The target is a YCII-related domain-containing protein from Gordonia.

Target sequence: MTTRISVGQHEALMLLASEQPDPAIQEQMALVTTYEGPATMARLDVPSSGRVRQKDGPCPSAIAVVDGSGELVGELILWIANGRIETVEQTWYSAESPKALPSRESVATYGDLGFCSR

Starting minibinder sequence: MSEREIWQEFQENASEEFRQAMKNFILSIMEARKRGLSDEEILEMALESLEEIRKKFKPSPEVFEILSFLMLRHI

Modelled complex:
Amino acid sequence: MTTRISVGQHEALMLLASEQPDPAIQEQMALVTTYEGPATMARLDVPSSGRVRQKDGPCPSAIAVVDGSGELVGELILWIANGRIETVEQTWYSAESPKALPSRESVATYGDLGFCSR
Amino acid sequence: MSEREIWQEFQENASEEFRQAMKNFILSIMEARKRGLSDEEILEMALESLEEIRKKFKPSPEVFEILSFLMLRHI
């Protein structure tokens, strides 16, 4: 199932991409408009693009997903495959998985949450 | 199977108890930094917590390697 990414969701994904050391990741994320599959493992539809330097596997930085009170309710994790951004994973801690990627207001860097960023 | 596919299959079948353990791990690292523990103290605490998770949930070696990477980057 192909899902369109809203403006607010794209802003959250751009925050995730900006946290990575390789600027090619931001460049690729800027081109993304849709994803396939569930909001917990969203396979990004990345148009023809260059290669990232980040090796295959999960990227070194995550961002937090937060609720209206600012409590940690999940994370976004970016996965690289074949030299390209491939998948955004959304973790969760409750019984029910999220049905949509979070919008910008529902994510934060760990530095912004008042913890040390790493 | 790719590293992501191995991890995805594990996550899709993970219990709520496991998910709470992951949340508590992250929160404990953040609390330790707030209290001013050293990087060495935090790493030691994190490694002990990961071993407790390994014993309790018994993930495969491949899954545990991925889990460890994902969790230790908070340090």
């Amino acid at each position: 199932m192909t899902t369109r990414i809203s403006v607010g969701q794209h802003e959250a994904l751009m925050l995730l991409a900006s946290e990575q050391p390789d600027p090619a990741i931001q460049e690729q994320m800027a081109l993304v408009t849709t994803y396939e599959g569930p909001a917990t493992m969203a396979r990004l539809d990345v148009p023809s693009s260059g290669r990232v330097r980040q090796k295959d596997g999960p990227c070194p930085s995550a961002i937090a997903v937060v609720d209206g009170s600012g409590e940690l309710v999940g994370e976004l994790i970016l996965w690289i495959a074949n030299g390209r951004i491939e998948t955004v994973e959304q973790t969760w801690y409750s019984a029910e998985s999220p049905k949509a990627l979070p919008s910008r207001e529902s994510v934060a860097t760990y530095g912004d949450l008042g913890f040390c960023s790493r | 199977m790719s590293e992501r596919e191995i991890w995805q299959e594990f996550q899709e079948n993970a219990s709520e108890e496991f998910r709470q353990a992951m949340k508590n791990f992250i929160l404990s690292i953040m609390e330790a930094r707030k209290r001013g523990l050293s990087d060495e103290e935090i790493l030691e605490m994190a490694l002990e917590s990961l071993e407790e998770i390994r014993k309790k949930f018994k993930p495969s070696p491949e899954v545990f390697e991925i889990l460890s990477f994902l969790m230790l980057r908070h340090i």

All structures here were computer models, and every effect on binding was predicted from their interfaces rather than measured.

The first round swapped Q to Y at position 8 and R to Q at position 73, and predicted binding was about unchanged. In the binder's first helix, Y8 still rested on target M41 and also reached T40. In the fourth helix, Q73 preserved the arginine's hydrogen bond to the backbone of target C59, while its packing moved from I77 to P60. A neutral amide could evidently supply that bond. The starting design remained the reference.

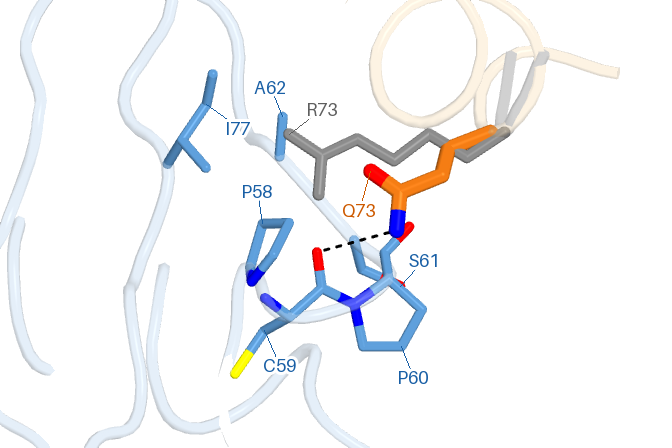
R to Q at position 73 near target C59, P60 and I77, with the old side chain gray, the new one orange and target residues blue. Throughout, dashed lines are the polar contacts of just the one model drawn; the text counts only contacts that most of the models share.

Round two changed E to K at position 16 and Q to R at position 20, both in the second helix, and came out level in silico. K16 kept contact with target A95 but not S94, and R20 gave up the glutamine's hydrogen bond to the Y93 backbone. Those contacts appeared dispensable, but with no gain the swaps were dropped.

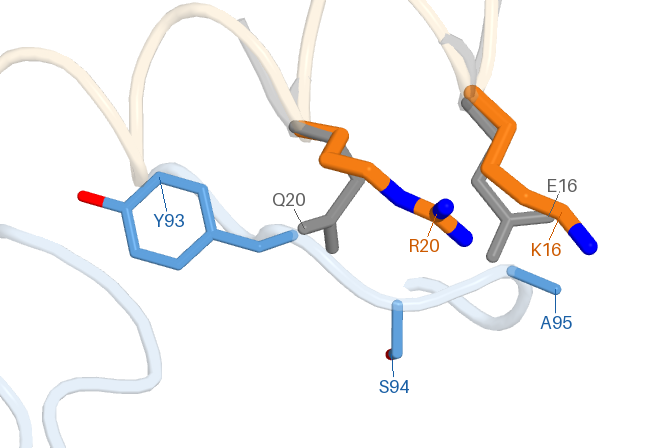
E to K at position 16 and Q to R at position 20, beside target Y93, S94 and A95.

With E to D at position 3 and K to D at position 23, the design was predicted to bind far more weakly. Binder E3 had only grazed the target. K23, however, had formed a salt bridge with target E71, hydrogen-bonded to the L72 backbone and lain against L72 and Y93. D23 retained only the Y93 contact, and binder I26 lost target E75. A short acid replacing a long cation beside a glutamate was the likelier cause.

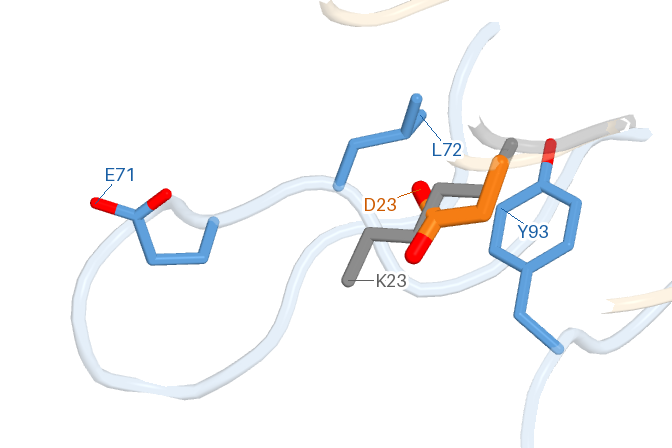
K to D at position 23, with target E71, L72 and Y93.

Round four, R to I at position 19 and K to V at position 23, fell far behind in the prediction. No reliable binding arrangement emerged. In the reference, binder R19 lay against target W92 and Y93, one helical turn from K23. Short, branched hydrocarbons have neither the reach nor the charge of those side chains, though the loss could not be divided between the swaps.

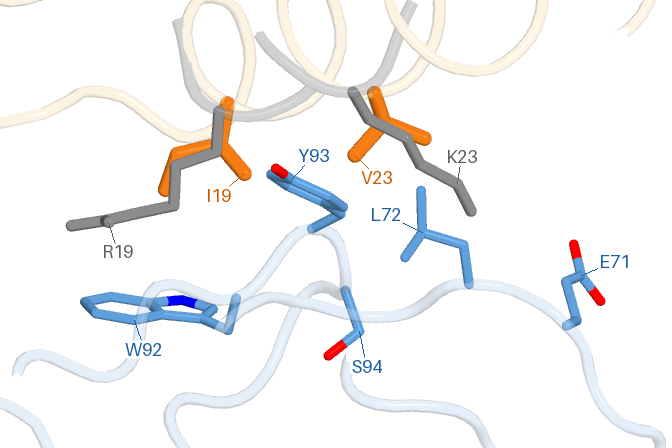
R to I at position 19 and K to V at position 23, overlaid on a site including target E71, L72, W92 and Y93.

Swapping Q to R at position 8 and I to L at position 75 underperformed the reference in silico. R8 still touched target M41, and the binder's terminal residue, previously without a steady partner, gained a backbone hydrogen bond to target R118. Binder R4 stopped packing against target E86, but that had also happened without penalty in round one, so the contacts left the decline unexplained.

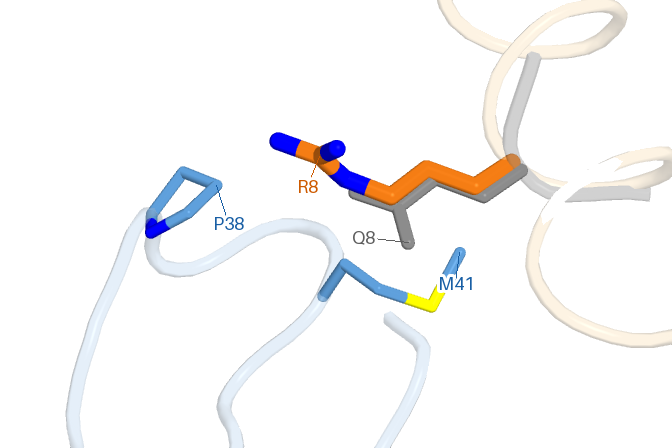
Q to R at position 8, near target P38 and M41.

Round six paired R to K at position 19 with I to V at position 66, and predicted binding was much weaker. K19 still met target W92 and Y93, and V66 brushed W79 as the isoleucine had. Elsewhere, binder Q20 lost its bond to target Y93 and I26 lost target E75, while W7 gained packing on target E89. Arginine's flat guanidinium may suit aromatic rings better than lysine's amine, but the trimmed side chain at 66 could also have mattered.

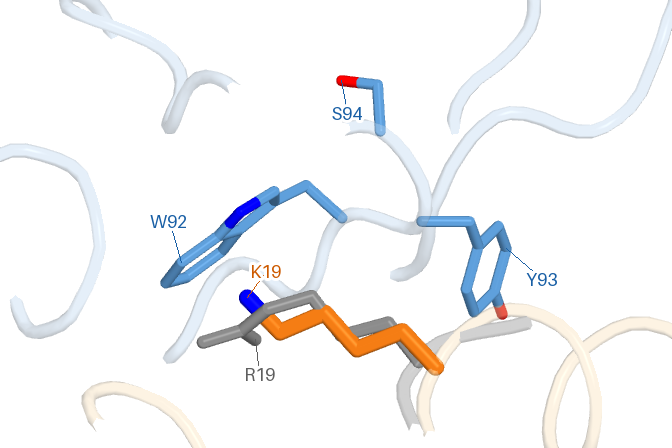
R to K at position 19, beside target W92, Y93 and S94.

For Q to V at position 8 with K to N at position 23, the prediction was far weaker binding. V8 stayed on target M41, whereas N23 lost E71 and L72 and kept only Y93. Along the same helix, binder Q20, I26 and L27 also shed contacts. Since asparagine is neutral, repulsion could not be the whole problem at 23; the lysine's reach and positive charge probably helped seat this helix.

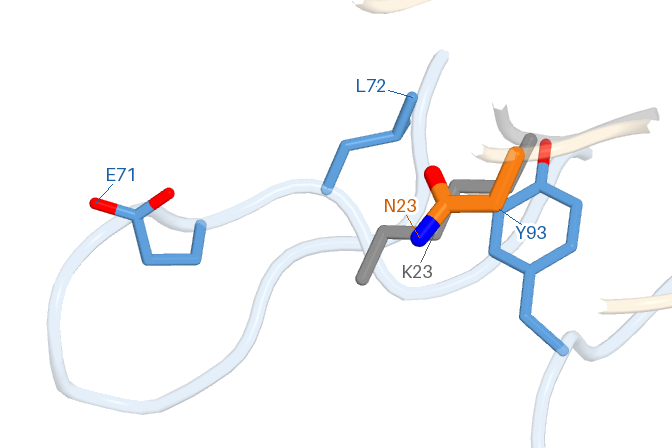
K to N at position 23, with target E71, L72 and Y93.

Round eight swapped E to F at position 31, in the second helix, and I to T at position 75, and the design was predicted to bind more tightly. Neither position had a steady target contact before or after, so the interface offered no direct explanation, and neither swap could be credited alone. Both were carried forward in the new reference.

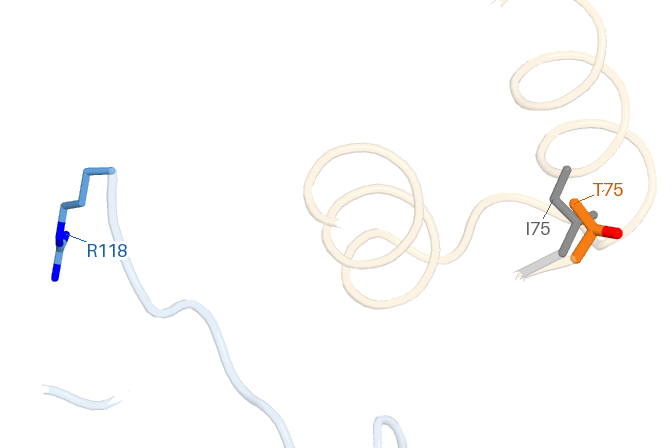
I to T at position 75, near target R118.

Next came Q to V at position 11 and R to S at position 73, which came out far behind in the prediction. The model could not place this binder with confidence. In the reference, binder Q11 lightly touched target E89, T91 and W92, while R73 bonded to the C59 backbone, packed against I77 and now also formed a salt bridge with E75. Valine lacks the amide and serine the reach, so either swap might have contributed.

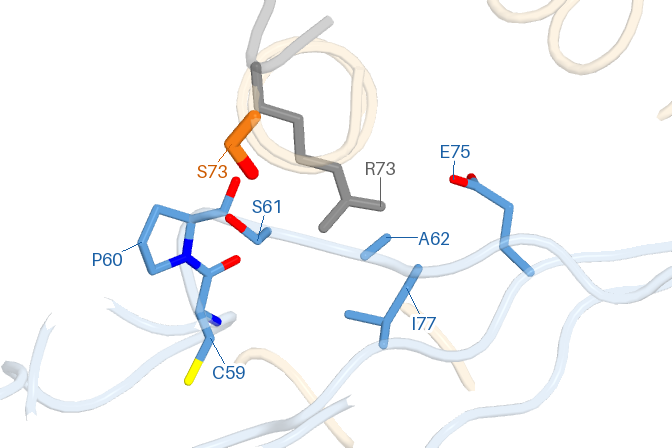
R to S at position 73, laid onto the reference's pose near target C59, P60, E75 and I77.

Round ten combined I to L at position 26 with R to S at position 73 and underperformed badly in silico. Again there was no dependable pose. Binder I26 had fitted against target L72 and E75, and leucine's different branching may have disturbed that fit. The shared serine drew suspicion, but it had not been tested alone.

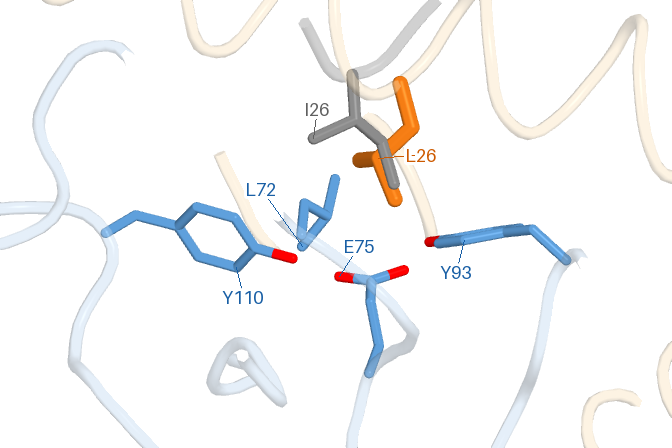
I to L at position 26, laid onto the reference's pose among target L72, E75, Y93 and Y110.

Changing E to K at position 3 and F to M at position 31 made no real difference to predicted binding. K3 only skimmed target W79, and M31, like the phenylalanine, had no steady partner. Binder R33 picked up target C116 without evident benefit. Position 3 seemed tolerant of charge reversal, and 31 did not appear to need an aromatic ring. The reference stood.

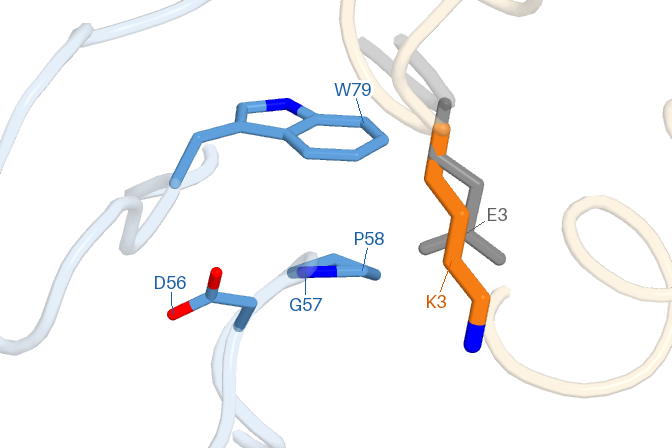
E to K at position 3, near target D56, G57, P58 and W79.

In round twelve, L to I at position 70 and R to A at position 73 came out ahead in the prediction. I70 packed against target P58 and I77, as the leucine had. A73 surrendered the arginine's hydrogen bond, salt bridge and I77 contact, and rested on P60 instead. A compact nonpolar pair may have fitted this proline-rich loop better, without the cost of immobilizing a flexible arginine. The gain belonged to the two swaps together, and both entered the reference.

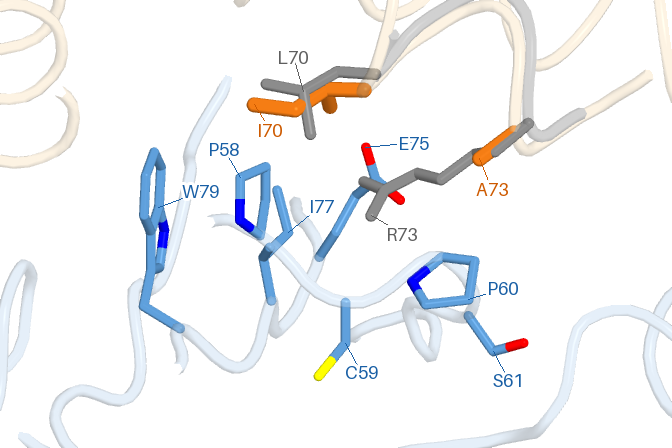
L to I at position 70 and R to A at position 73, with target P58, P60, E75 and I77.

Round thirteen swapped M to L at position 30 and A to S at position 73, and tied with the reference in silico. L30 packed against target Y110 and L113, which the methionine had only grazed, and S73 stayed on P60. Serine was therefore acceptable in this setting, so the losses in rounds nine and ten may have come from the partner swaps or from having leucine at 70. Neither swap was kept.

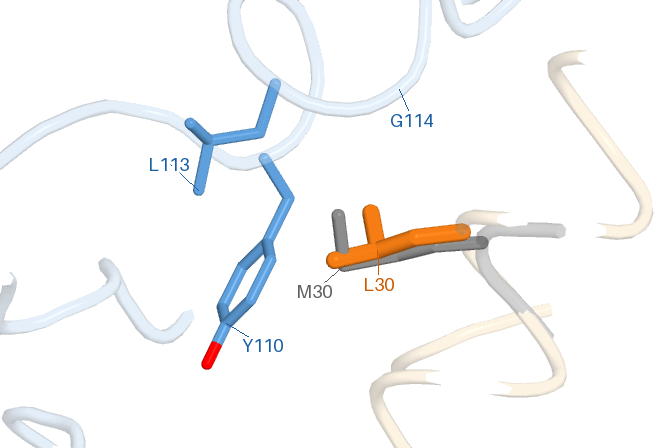
M to L at position 30, beside target Y110, L113 and G114.

With S to A at position 28 and E to K at position 44, in the second and third helices, predicted binding held steady. Neither position engaged the target before or after. Target R118 gained a salt bridge with binder D39 but also came close to the like-charged binder R33, and the effects may have cancelled. The reference was retained.

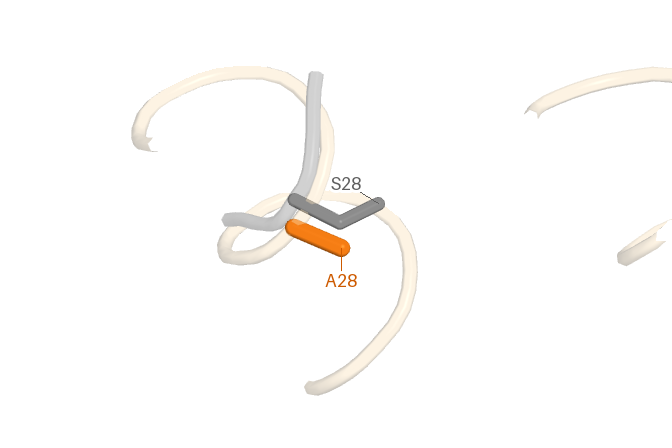
S to A at position 28, with no target residue close enough to draw.

Round fifteen tried K to E at position 23 and A to F at position 73, and was predicted to bind much more weakly. The complex had no trustworthy arrangement. In the reference's pose, glutamate would put a negative charge beside target E71, and phenylalanine might crowd P60. The result fitted the earlier replacements of K23, so it said little about the ring at 73.

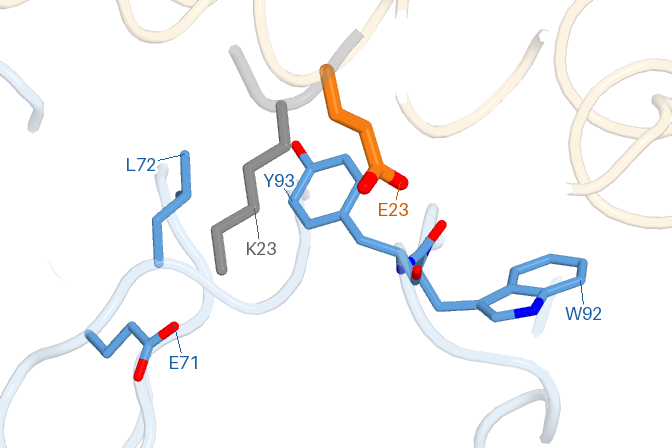
K to E at position 23, laid onto the reference's pose near target E71, L72, W92 and Y93.

Swapping E to R at position 3 and E to F at position 16 left the design neither ahead nor behind in the prediction. R3 remained at the fringe, and F16 kept target S94 while losing A95. Binder T75 gained a backbone hydrogen bond to target R118, which binder R33 again approached. An aromatic ring seemed to find little to exploit beside these small loop residues, and the swaps were set aside.

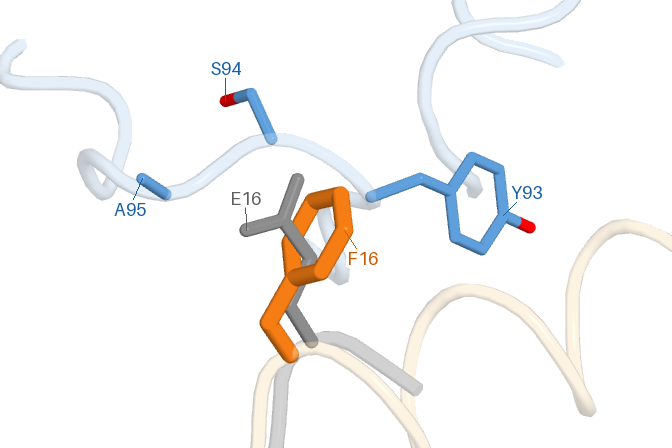
E to F at position 16, with target Y93, S94 and A95.

Round seventeen, E to Q at position 16 with R to N at position 19, greatly underperformed in silico. No convincing pose was found. Position 16, beside target S94 and A95, had already accepted lysine and phenylalanine, which pointed toward position 19. Asparagine was probably too short to cover target W92 and Y93 as the arginine had.

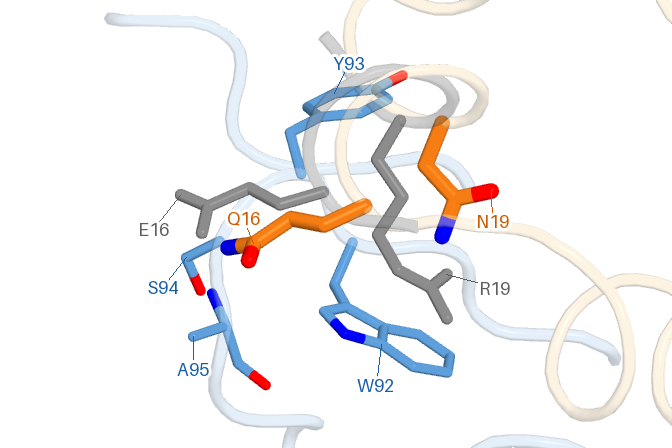
E to Q at position 16 and R to N at position 19, laid onto the reference's pose near target W92, Y93, S94 and A95.

Round eighteen changed E to L at position 3 and R to E at position 4, and predicted binding weakened sharply. The binder's placement became uncertain. R4 had lain against target W79, E86 and T87 and formed a salt bridge with E86, which a glutamate would be expected to repel. Given the earlier tolerance at position 3, the reversal at 4 was the more plausible cause.

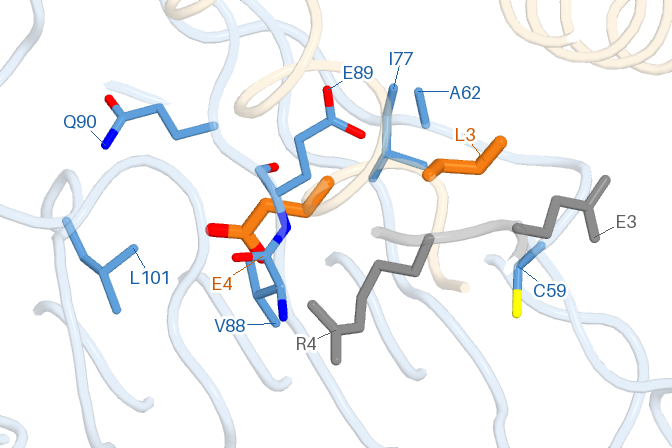
E to L at position 3 and R to E at position 4, laid onto the reference's pose with target residues including I77, V88 and E89.

The best design was the one from round twelve, carrying E to F at position 31, L to I at position 70, R to A at position 73 and I to T at position 75. It was predicted to bind far more tightly than the starting design, with a confidently modelled interface.

Final sequence: MSEREIWQEFQENASEEFRQAMKNFILSIMFARKRGLSDEEILEMALESLEEIRKKFKPSPEVFEILSFIMLAHT

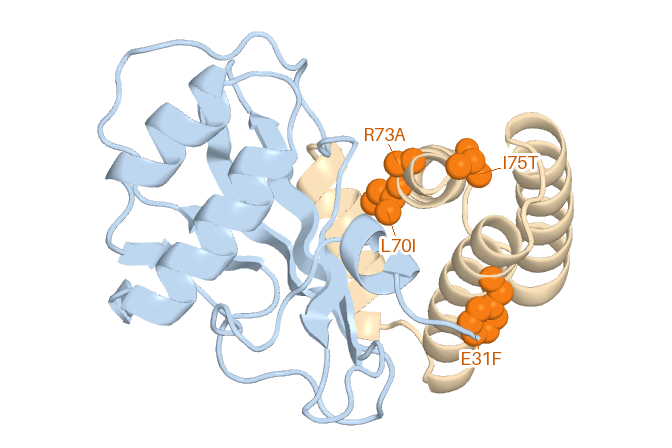
The final complex, with the target pale blue, the binder pale orange and side chains that differ from the start as orange spheres.

The predictions favored long, positively charged side chains at three binder positions: K23 against target E71, L72 and Y93, R19 against W92 and Y93, and R4 against W79 and E86. Every design that replaced one fell far behind, even with lysine at 19, although each also carried a second swap. Acids at 4 and 23, and shorter side chains at 19 and 23, looked the clearest things to avoid.

Nonpolar binder residues supplied much of the remaining modelled interface, with I26 and L27 on target L72, W7 and I66 on W79, F69 on P58, and I70 on P58 and I77. Binder W7 and Q11 hydrogen-bonded to target E89, H74 to E75, and K34 to the L113 backbone. These positions were tested little or not at all, and the swaps at 11, 26 and 66 appeared only in pairs that did poorly. Beside target P60, the predictions favored a small residue at 73 together with isoleucine at 70. Binder positions 3, 16, 20, 28, 30 and 44 accepted the alternatives seen in the level rounds, while the pair at 31 and 75 showed that residues without steady target contacts could still improve predicted binding.